# Designing a nanobody against a bacterial single-stranded DNA-binding protein

Our target is a bacterial single-stranded DNA-binding protein: MNNCINLTGRLVEDPEIKKISERARVCNFTLASQRDRKGEDGKYTADFIECVLLNTFADKFVTYARKGDLIQVIGRLETTISKKSEYSRKYYKVHCDKWYLLNSASGSEPQLTEEEAEK

Our starting binder is a nanobody, numbered sequentially along its chain: QVQLQESGGGLVQPGGSLRLSCAASGDISRFDTMGWYRQSPGKQRELVATIFSDGVSGHVYSVKGRFTISRENAKNAWYLQMNSLKPEDTGVYYCHAVDKYRRRSWGQGTQVTVSS

Predicted structure:
Amino acid sequence: MNNCINLTGRLVEDPEIKKISERARVCNFTLASQRDRKGEDGKYTADFIECVLLNTFADKFVTYARKGDLIQVIGRLETTISKKSEYSRKYYKVHCDKWYLLNSASGSEPQLTEEEAEK
Amino acid sequence: QVQLQESGGGLVQPGGSLRLSCAASGDISRFDTMGWYRQSPGKQRELVATIFSDGVSGHVYSVKGRFTISRENAKNAWYLQMNSLKPEDTGVYYCHAVDKYRRRSWGQGTQVTVSS
Repeated sequence: MNNCINLTGRLVEDPEIKKISERARVCNFTLASQRDRKGEDGKYTADFIECVLLNTFADKFVTYARKGDLIQVIGRLETTISKKSEYSRKYYKVHCDKWYLLNSASGSEPQLTEEEAEK
Repeated sequence: QVQLQESGGGLVQPGGSLRLSCAASGDISRFDTMGWYRQSPGKQRELVATIFSDGVSGHVYSVKGRFTISRENAKNAWYLQMNSLKPEDTGVYYCHAVDKYRRRSWGQGTQVTVSS
């Protein structure tokens, strides 16, 4: 069955890896995907799209990607049921097969000096 | 160095509104991202909203339609307009920014309490 999400957006916060078992790791992250049309105030907004990477893909992602980076993902749109309270909630996430760092605003630039980083 | 200071927090009834301000000591045009985080008692700090250097903004699902982030470069400030406040919005709100060199700045936090 066709279920393919190709999404480009900006990472809204630094990614973090979380262990879910001895060998299983997950990175849940959010991409700000800009809408093509301006809103009623004449400004562009972004949709915050939740994504997930597993295991070695997650490991590599958290090593290279930082808040503000332009990221492309390819994956599937899947449902997840959360039962955090007395009721369950349905969530939709992009389960990513691939990710690409398209533009790191500072990632390919000269490294910051210690003094510049502390400012 | 750029310092960040929040203001506008306080106690409000459910359904009420507050406007948070983040004042920067320097030129905010140097930031790639500006945003707001919040921390509820016993929970981790979480992102609320982000505005990028090009003016594109977004909000997490739980506040979408109720909160609006904005900025004024001329005043070196950005804002969080919070409408239709709920008790679950209670927490300490922090402004946050990342510059072109990936340097991070945090404010000290301002308390928002929504209770009847």

Every structure and binding outcome here is a computer prediction, not a measurement.

## Step 1: F52Q and V98W

We begin with F52Q in CDR2 and V98W in CDR3, and the modelled interaction gets much weaker. In the starting binder, Phe52 rests against target Arg10 and Ala32, and Val98 against target Lys67. The variant has no reliable pose. Losing the ring or crowding the lysine could each be responsible, so we keep the starting design as the running best.

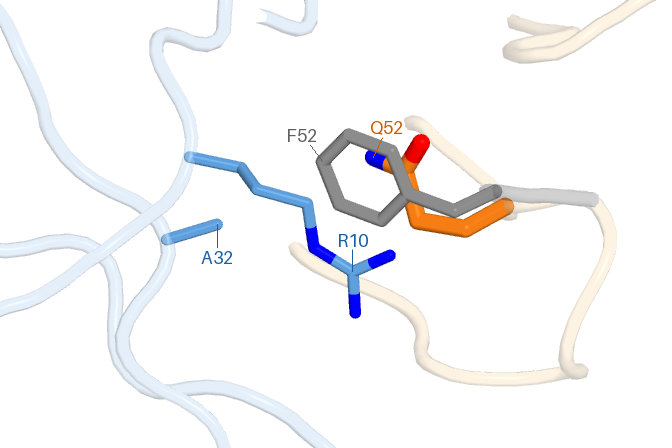
F52Q, overlaid on the earlier pose by target Arg10 and Ala32, with the old side chain gray, the new one orange and target residues blue. In every panel, a dashed line is a polar contact in that particular model; the discussion ignores those that don't recur across predictions.

## Step 2: Y101L

Y101L, in CDR3, is predicted to be harmless. The tyrosine has no consistent partner, whereas leucine reaches Leu112 and Ala117 in the target's tail. That new hydrophobic contact brings no evident gain, and we leave it behind.

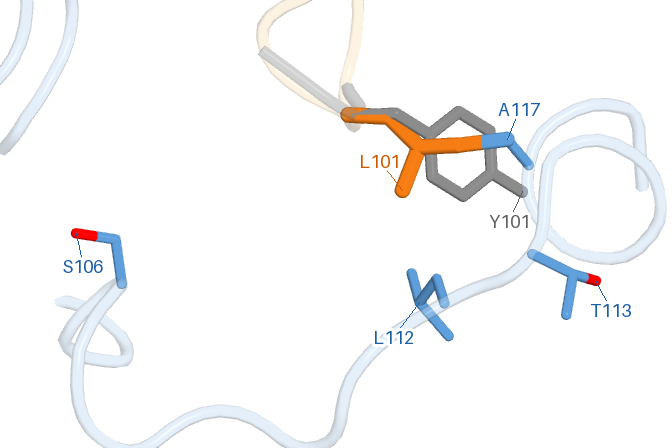
Y101L near target Leu112 and Ala117.

## Step 3: F52L and V98S

Now take F52L with V98S, a pair predicted to be very harmful. Again the model cannot place the binder with confidence. Leucine lacks the flat face that Phe52 offers target Arg10, and serine offers target Lys67 less nonpolar surface than Val98 does. Either loss could matter.

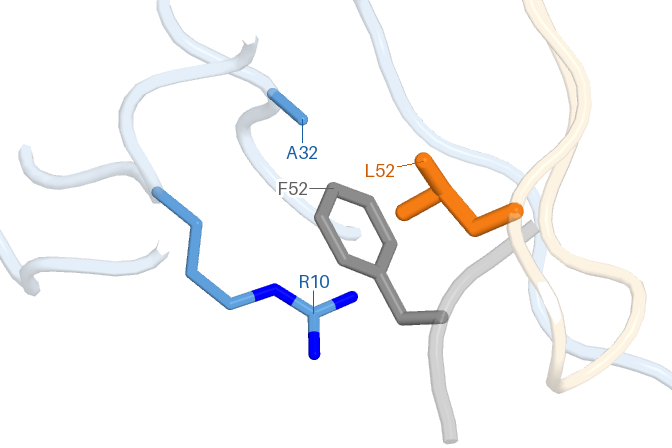
F52L beside target Arg10 and Ala32.

## Step 4: T50M

With T50M, in CDR2, the modelled interaction gets stronger. Threonine only grazes target Val12 and Phe48, while methionine settles against both. The binder's framework joins in, with Tyr37 meeting target Glu13 and Leu47 meeting target Phe48. A longer, flexible, nonpolar side chain probably fills space that threonine leaves open. This becomes the running best.

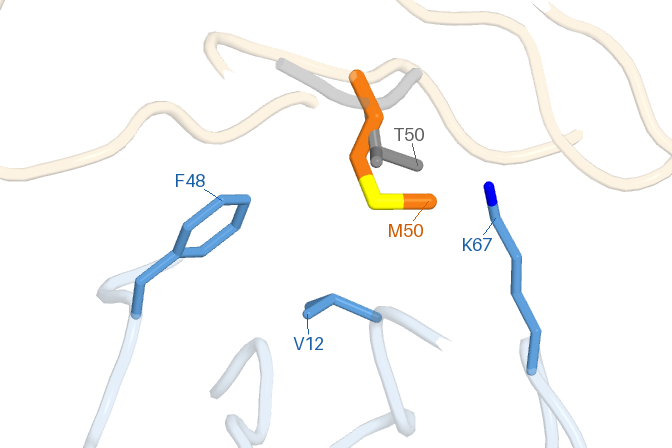
T50M with target Val12, Phe48 and Lys67.

## Step 5: F52E and H59R

Two CDR2 replacements, F52E and H59R, make the modelled interaction far weaker. You might expect glutamate to pair with target Arg10, but no trustworthy pose emerges. The binder gives up Phe52's packing and adds a positive charge where His59 brushes target Phe48. We cannot separate those effects, and we keep neither.

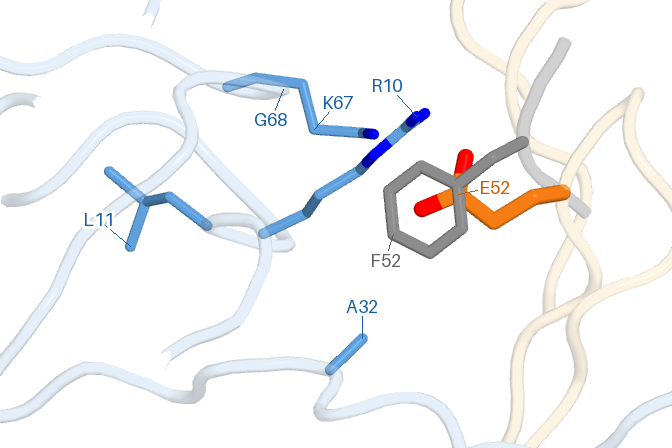
F52E among target Arg10, Ala32 and Lys67.

## Step 6: S57A

S57A leaves the modelled interaction essentially unchanged. Ser57, in the binder's CDR2, hydrogen-bonds to target Tyr44 and Ala46, backbone to backbone. Alanine retains the bond to Ala46, which suggests that the serine hydroxyl is dispensable. The running best stays.

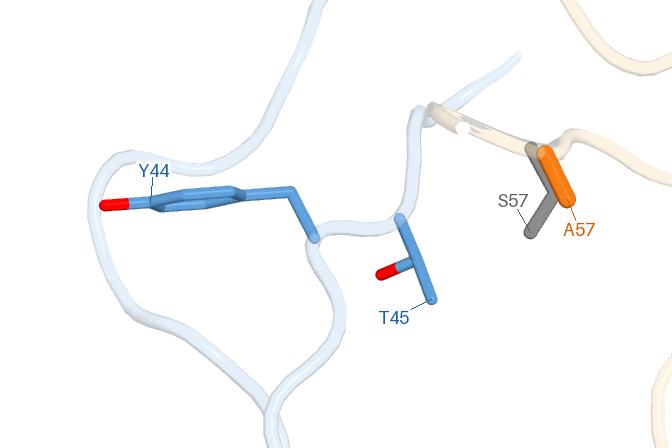
S57A next to target Tyr44 and Thr45.

## Step 7: S57F

Going larger with S57F is predicted to be harmless. The backbone bonds survive, the ring lies against target Lys43, Tyr44 and Thr45, and binder Asp32 picks up target Ala105. However, binder Met50 loses target Phe48, and binder Val56 loses target Thr45. The gains and losses may cancel, and serine stays.

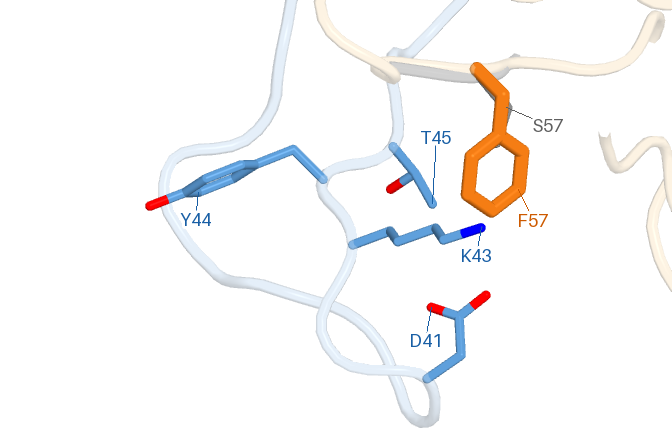
S57F alongside target Lys43, Tyr44 and Thr45.

## Step 8: G55H and G58L

What about the CDR2 glycines? G55H with G58L is predicted to be severely harmful, leaving no dependable pose. Binder Gly55 skims target Tyr44, and Gly58 skims target Ala46 and Phe48. Glycine fits tight spaces and permits unusual backbone angles, so added side chains may clash or distort the loop.

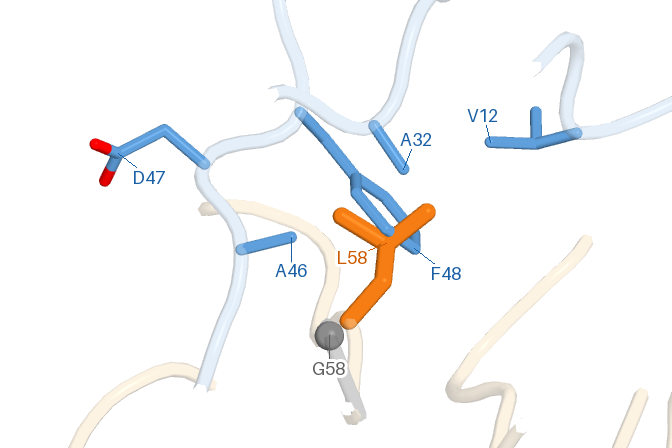
G58L, overlaid on the earlier pose, near target Ala46, Asp47 and Phe48.

## Step 9: D32K and T33P

In CDR1 we try D32K and T33P, and the modelled interaction gets weaker. Binder Asp32 has no regular partner, and lysine hardly reaches target Ala105 and Ser106. Proline keeps Thr33's contact with target Lys67 and adds Gly68, but the pose shifts.

Despite some new packing elsewhere, binder Tyr37 and Val98 lose their contacts with Lys67, and binder Arg102 loses its salt bridge to target Asp69. Those losses plausibly outweigh the gains, so we drop the pair.

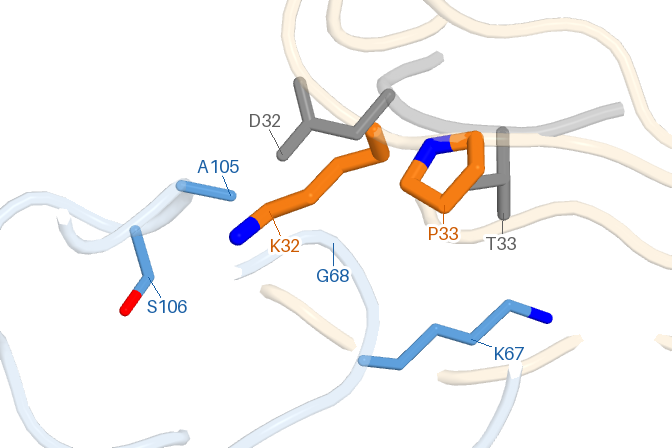
T33P and D32K with target Lys67, Gly68, Ala105 and Ser106.

## Step 10: H59I and H96E

H59I in CDR2 and H96E in CDR3 are together predicted to be helpful. Isoleucine, like the histidine before it, only brushes target Phe48. At binder position 96, a hydrogen bond to target Lys67 becomes a salt bridge. Binder Arg104 also switches its salt bridge from target Asp14 to Glu13, although it now lies near the like-charged Lys67.

Pairing the lysine with an acid is the appealing explanation, but neither replacement is tested alone. Both enter the running best.

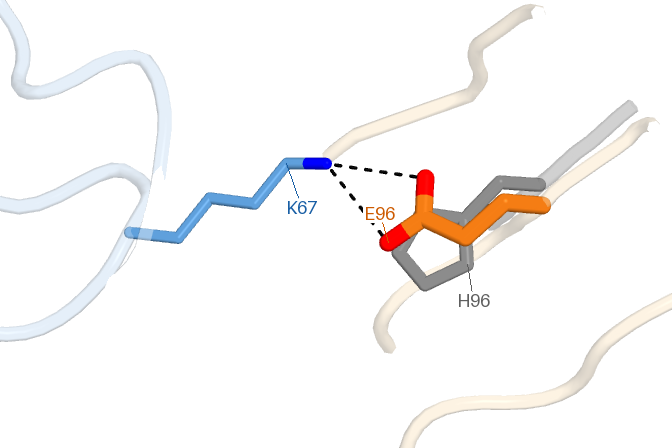
H96E beside target Lys67.

## Step 11: R30W and S57L

After R30W and S57L, the modelled interaction is about as strong as before. Neither side chain at CDR1 position 30 holds on to the target. Binder Leu57 keeps the backbone bonds and touches target Lys43. Meanwhile, binder Lys64 loses its salt bridge to target Asp47, and binder Arg102 its hydrogen bond to the target's Lys67 backbone. We carry neither replacement forward.

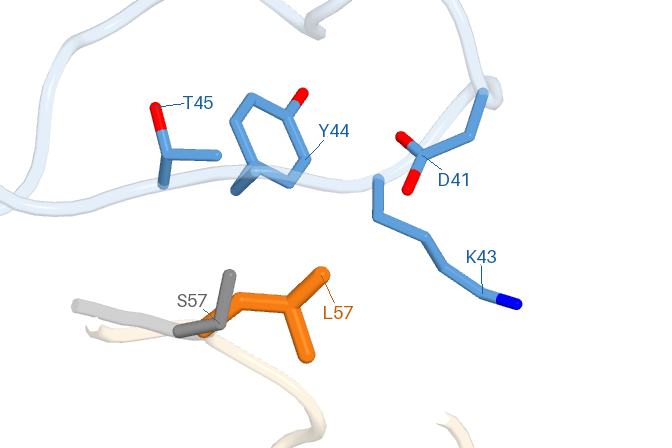
S57L near target Lys43, Tyr44 and Thr45.

## Step 12: R103M

The CDR3 replacement R103M is predicted to be harmless. Neither arginine nor methionine makes a lasting target contact here, so removing the charge appears to cost nothing and gain nothing.

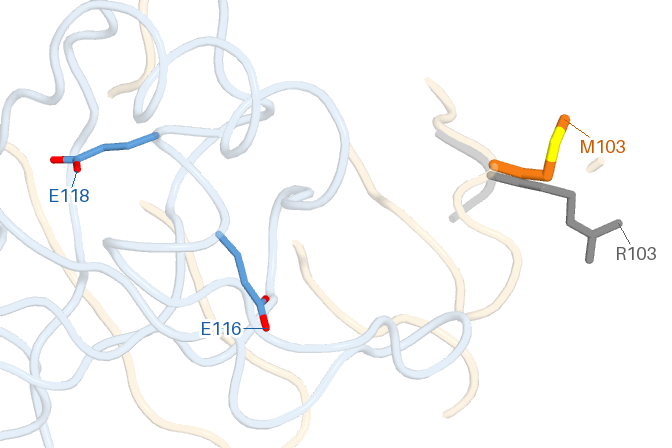
R103M with target Glu116 and Glu118.

## Step 13: R103Q

R103Q likewise makes no real difference to the modelled interaction. Glutamine finds no stable partner either. Charged, nonpolar and neutral polar side chains all fare alike at this position, and we keep arginine.

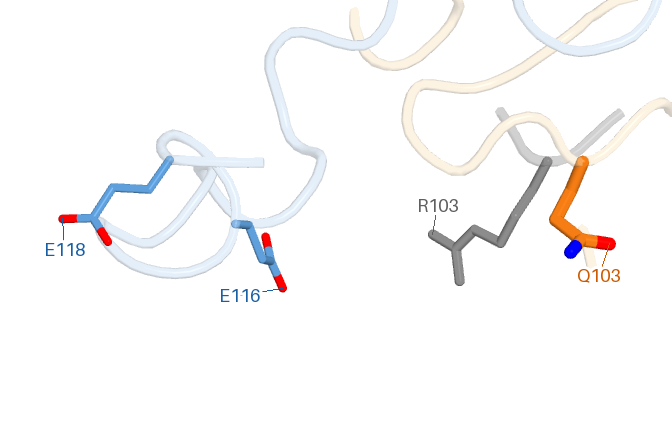
R103Q with target Glu116 and Glu118.

## Step 14: G58K and R102F

Combine G58K with R102F, and the modelled interaction weakens sharply, with no convincing pose. In the running best, Arg102 lies against target Arg66, hydrogen-bonds to the Lys67 backbone and forms a salt bridge with Asp69. Phenylalanine cannot supply those polar bonds. But we have also replaced binder Gly58 again, and a long lysine may not fit beside target Ala46 and Phe48.

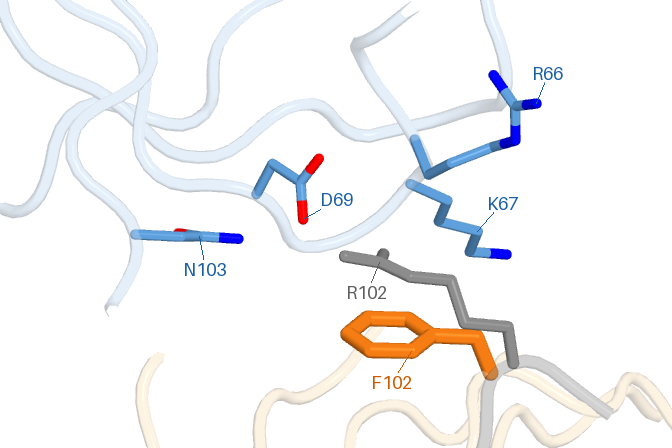
R102F, overlaid on the earlier pose, by target Arg66, Lys67 and Asp69.

## Step 15: F52R and D54R

The CDR2 pair F52R and D54R is predicted to be harmless overall, but the binder docks differently. Phe52's packing and binder Asp54's salt bridge to target Arg10 are gone. Arg52 instead lies against target Asp14 and Pro15 and hydrogen-bonds to the target backbone at Pro15 and Val62. Arg54 sits near another positive charge, target Arg66.

This tells us little about whether the original site accepts arginines, and we retain the running best.

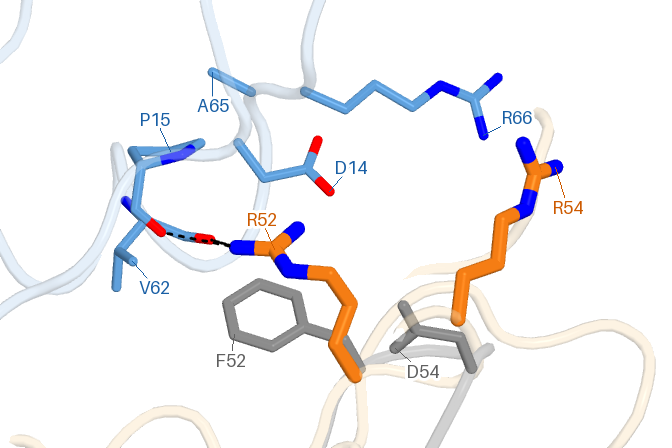
F52R and D54R near target Asp14, Pro15, Val62 and Arg66, with the old binder overlaid on the new pose.

## Step 16: F52W and Y101N

Next come F52W and Y101N, which are predicted to be harmful. Tryptophan keeps target Arg10 and Ala32 and extends to Val12 and Phe48, while binder Met50 trades Phe48 for Lys67. Position 101 has no persistent contact before or after. The larger ring may displace the methionine, though we cannot rule out an effect of the asparagine. We discard both.

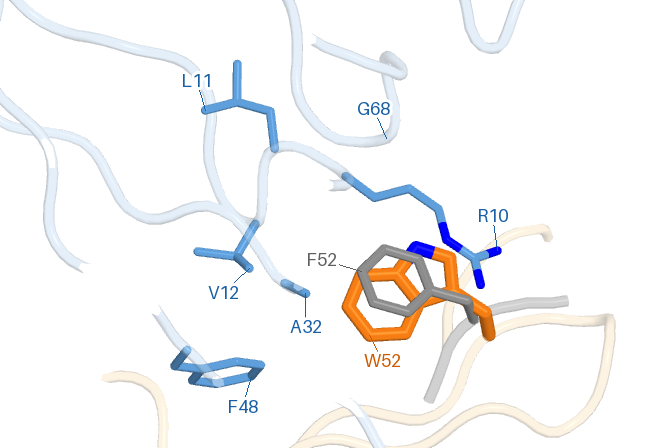
F52W among target Arg10, Val12, Ala32 and Phe48.

## Step 17: D32W and R102Y

With D32W in CDR1 and R102Y in CDR3, the modelled interaction gets stronger. Where aspartate had no steady partner, Trp32 covers target Gly68, Ser104 and Ala105 and hydrogen-bonds to the Lys67 backbone, as Arg102 used to. Tyr102 gives up the salt bridge but packs against target Arg66, Asp69 and Ala105, with hydrogen bonds to Asp69 and the Ala105 backbone. Binder Phe52, Val56 and Lys100 also gain contacts.

Each new ring combines a broad surface with a polar group, which probably suits this patch of exposed backbone and charged side chains. We cannot divide the credit, and both join the running best.

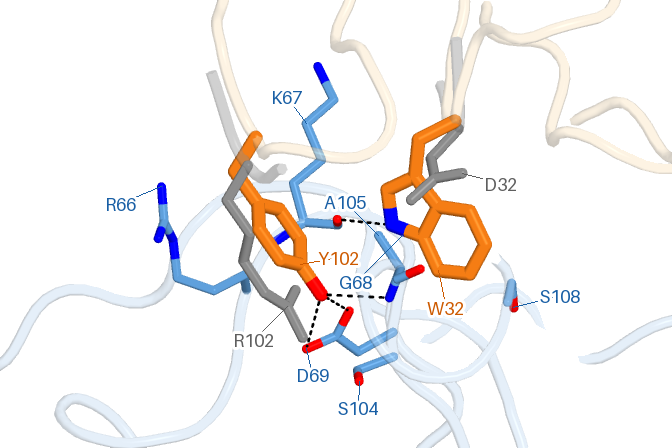
R102Y and D32W with target Arg66, Lys67, Gly68, Asp69, Ser104 and Ala105.

## Step 18: D54R

On its own, D54R makes the modelled interaction weaker. Binder Asp54's salt bridge to target Arg10 disappears, and the arginine finds no regular partner. Binder Val56 also loses Arg10, and new contacts from binder Trp32, Met50 and Phe52 do not compensate. This pose appears to want an acid facing Arg10, so aspartate stays.

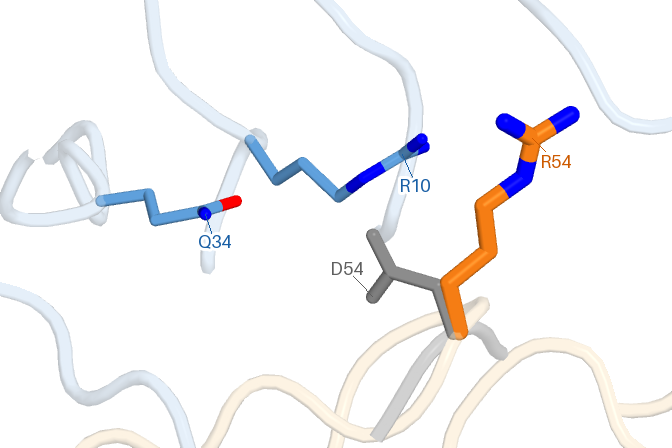
D54R near target Arg10 and Gln34.

## Step 19: R30V

For R30V, the prediction is that the replacement is harmless. Binder Arg30 only grazes target Glu109, and valine makes no lasting contact. Binder Lys100 loses its packing against Glu109 too, suggesting that this edge contributes little. We keep arginine.

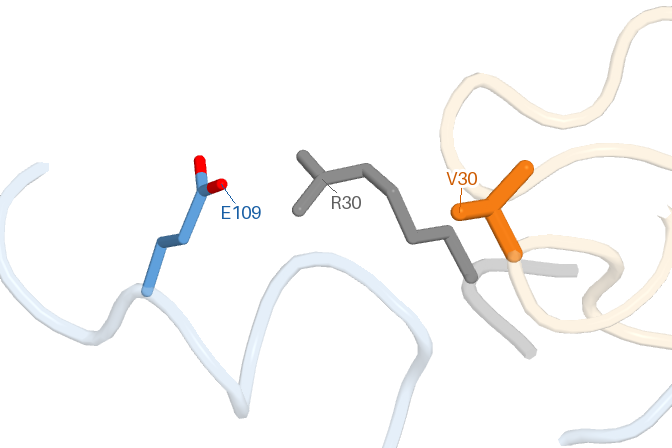
R30V with target Glu109.

## What this target wants

The best design overall comes from step 17 and carries D32W, T50M, H59I, H96E and R102Y. Its modelled interaction is much stronger than the starting design's, and its pose is predicted with confidence.

Here is its sequence: QVQLQESGGGLVQPGGSLRLSCAASGDISRFWTMGWYRQSPGKQRELVAMIFSDGVSGIVYSVKGRFTISRENAKNAWYLQMNSLKPEDTGVYYCEAVDKYYRRSWGQGTQVTVSS

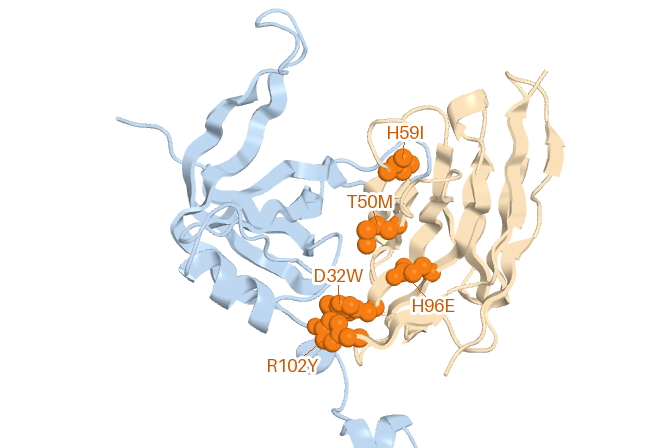
The final complex, with the target pale blue, the binder pale orange and the side chains that differ from the start as orange spheres.

So what do the predictions favor? Around target Lys67, they favor an acid at binder position 96, introduced together with Ile59, and supported by Tyr37's hydrogen bond and packing from Thr33 and Val98. Between target Arg66 and Ala105, they favor aromatics that can hydrogen-bond, Trp32 and Tyr102, taken as a pair.

In CDR2, they favor a long nonpolar side chain at position 50 against target Val12, and an acid at 54 facing target Arg10. Phenylalanine is the safest choice at 52: although it is never replaced alone, every variant without it is predicted to bind more weakly or to dock elsewhere. Position 57 seems to work through its backbone and accepts varied side chains, while positions 30 and 103 show little preference.

The predictions argue against a positive charge at 54 in this pose. With less certainty, since these replacements come in pairs, they also discourage bulk at Gly55 and Gly58, replacing Val98, and CDR1 changes that loosen the hold on target Lys67. Extra contacts alone are not enough: they appear to help most when the binder's grip around target Arg10 and Lys67 is preserved.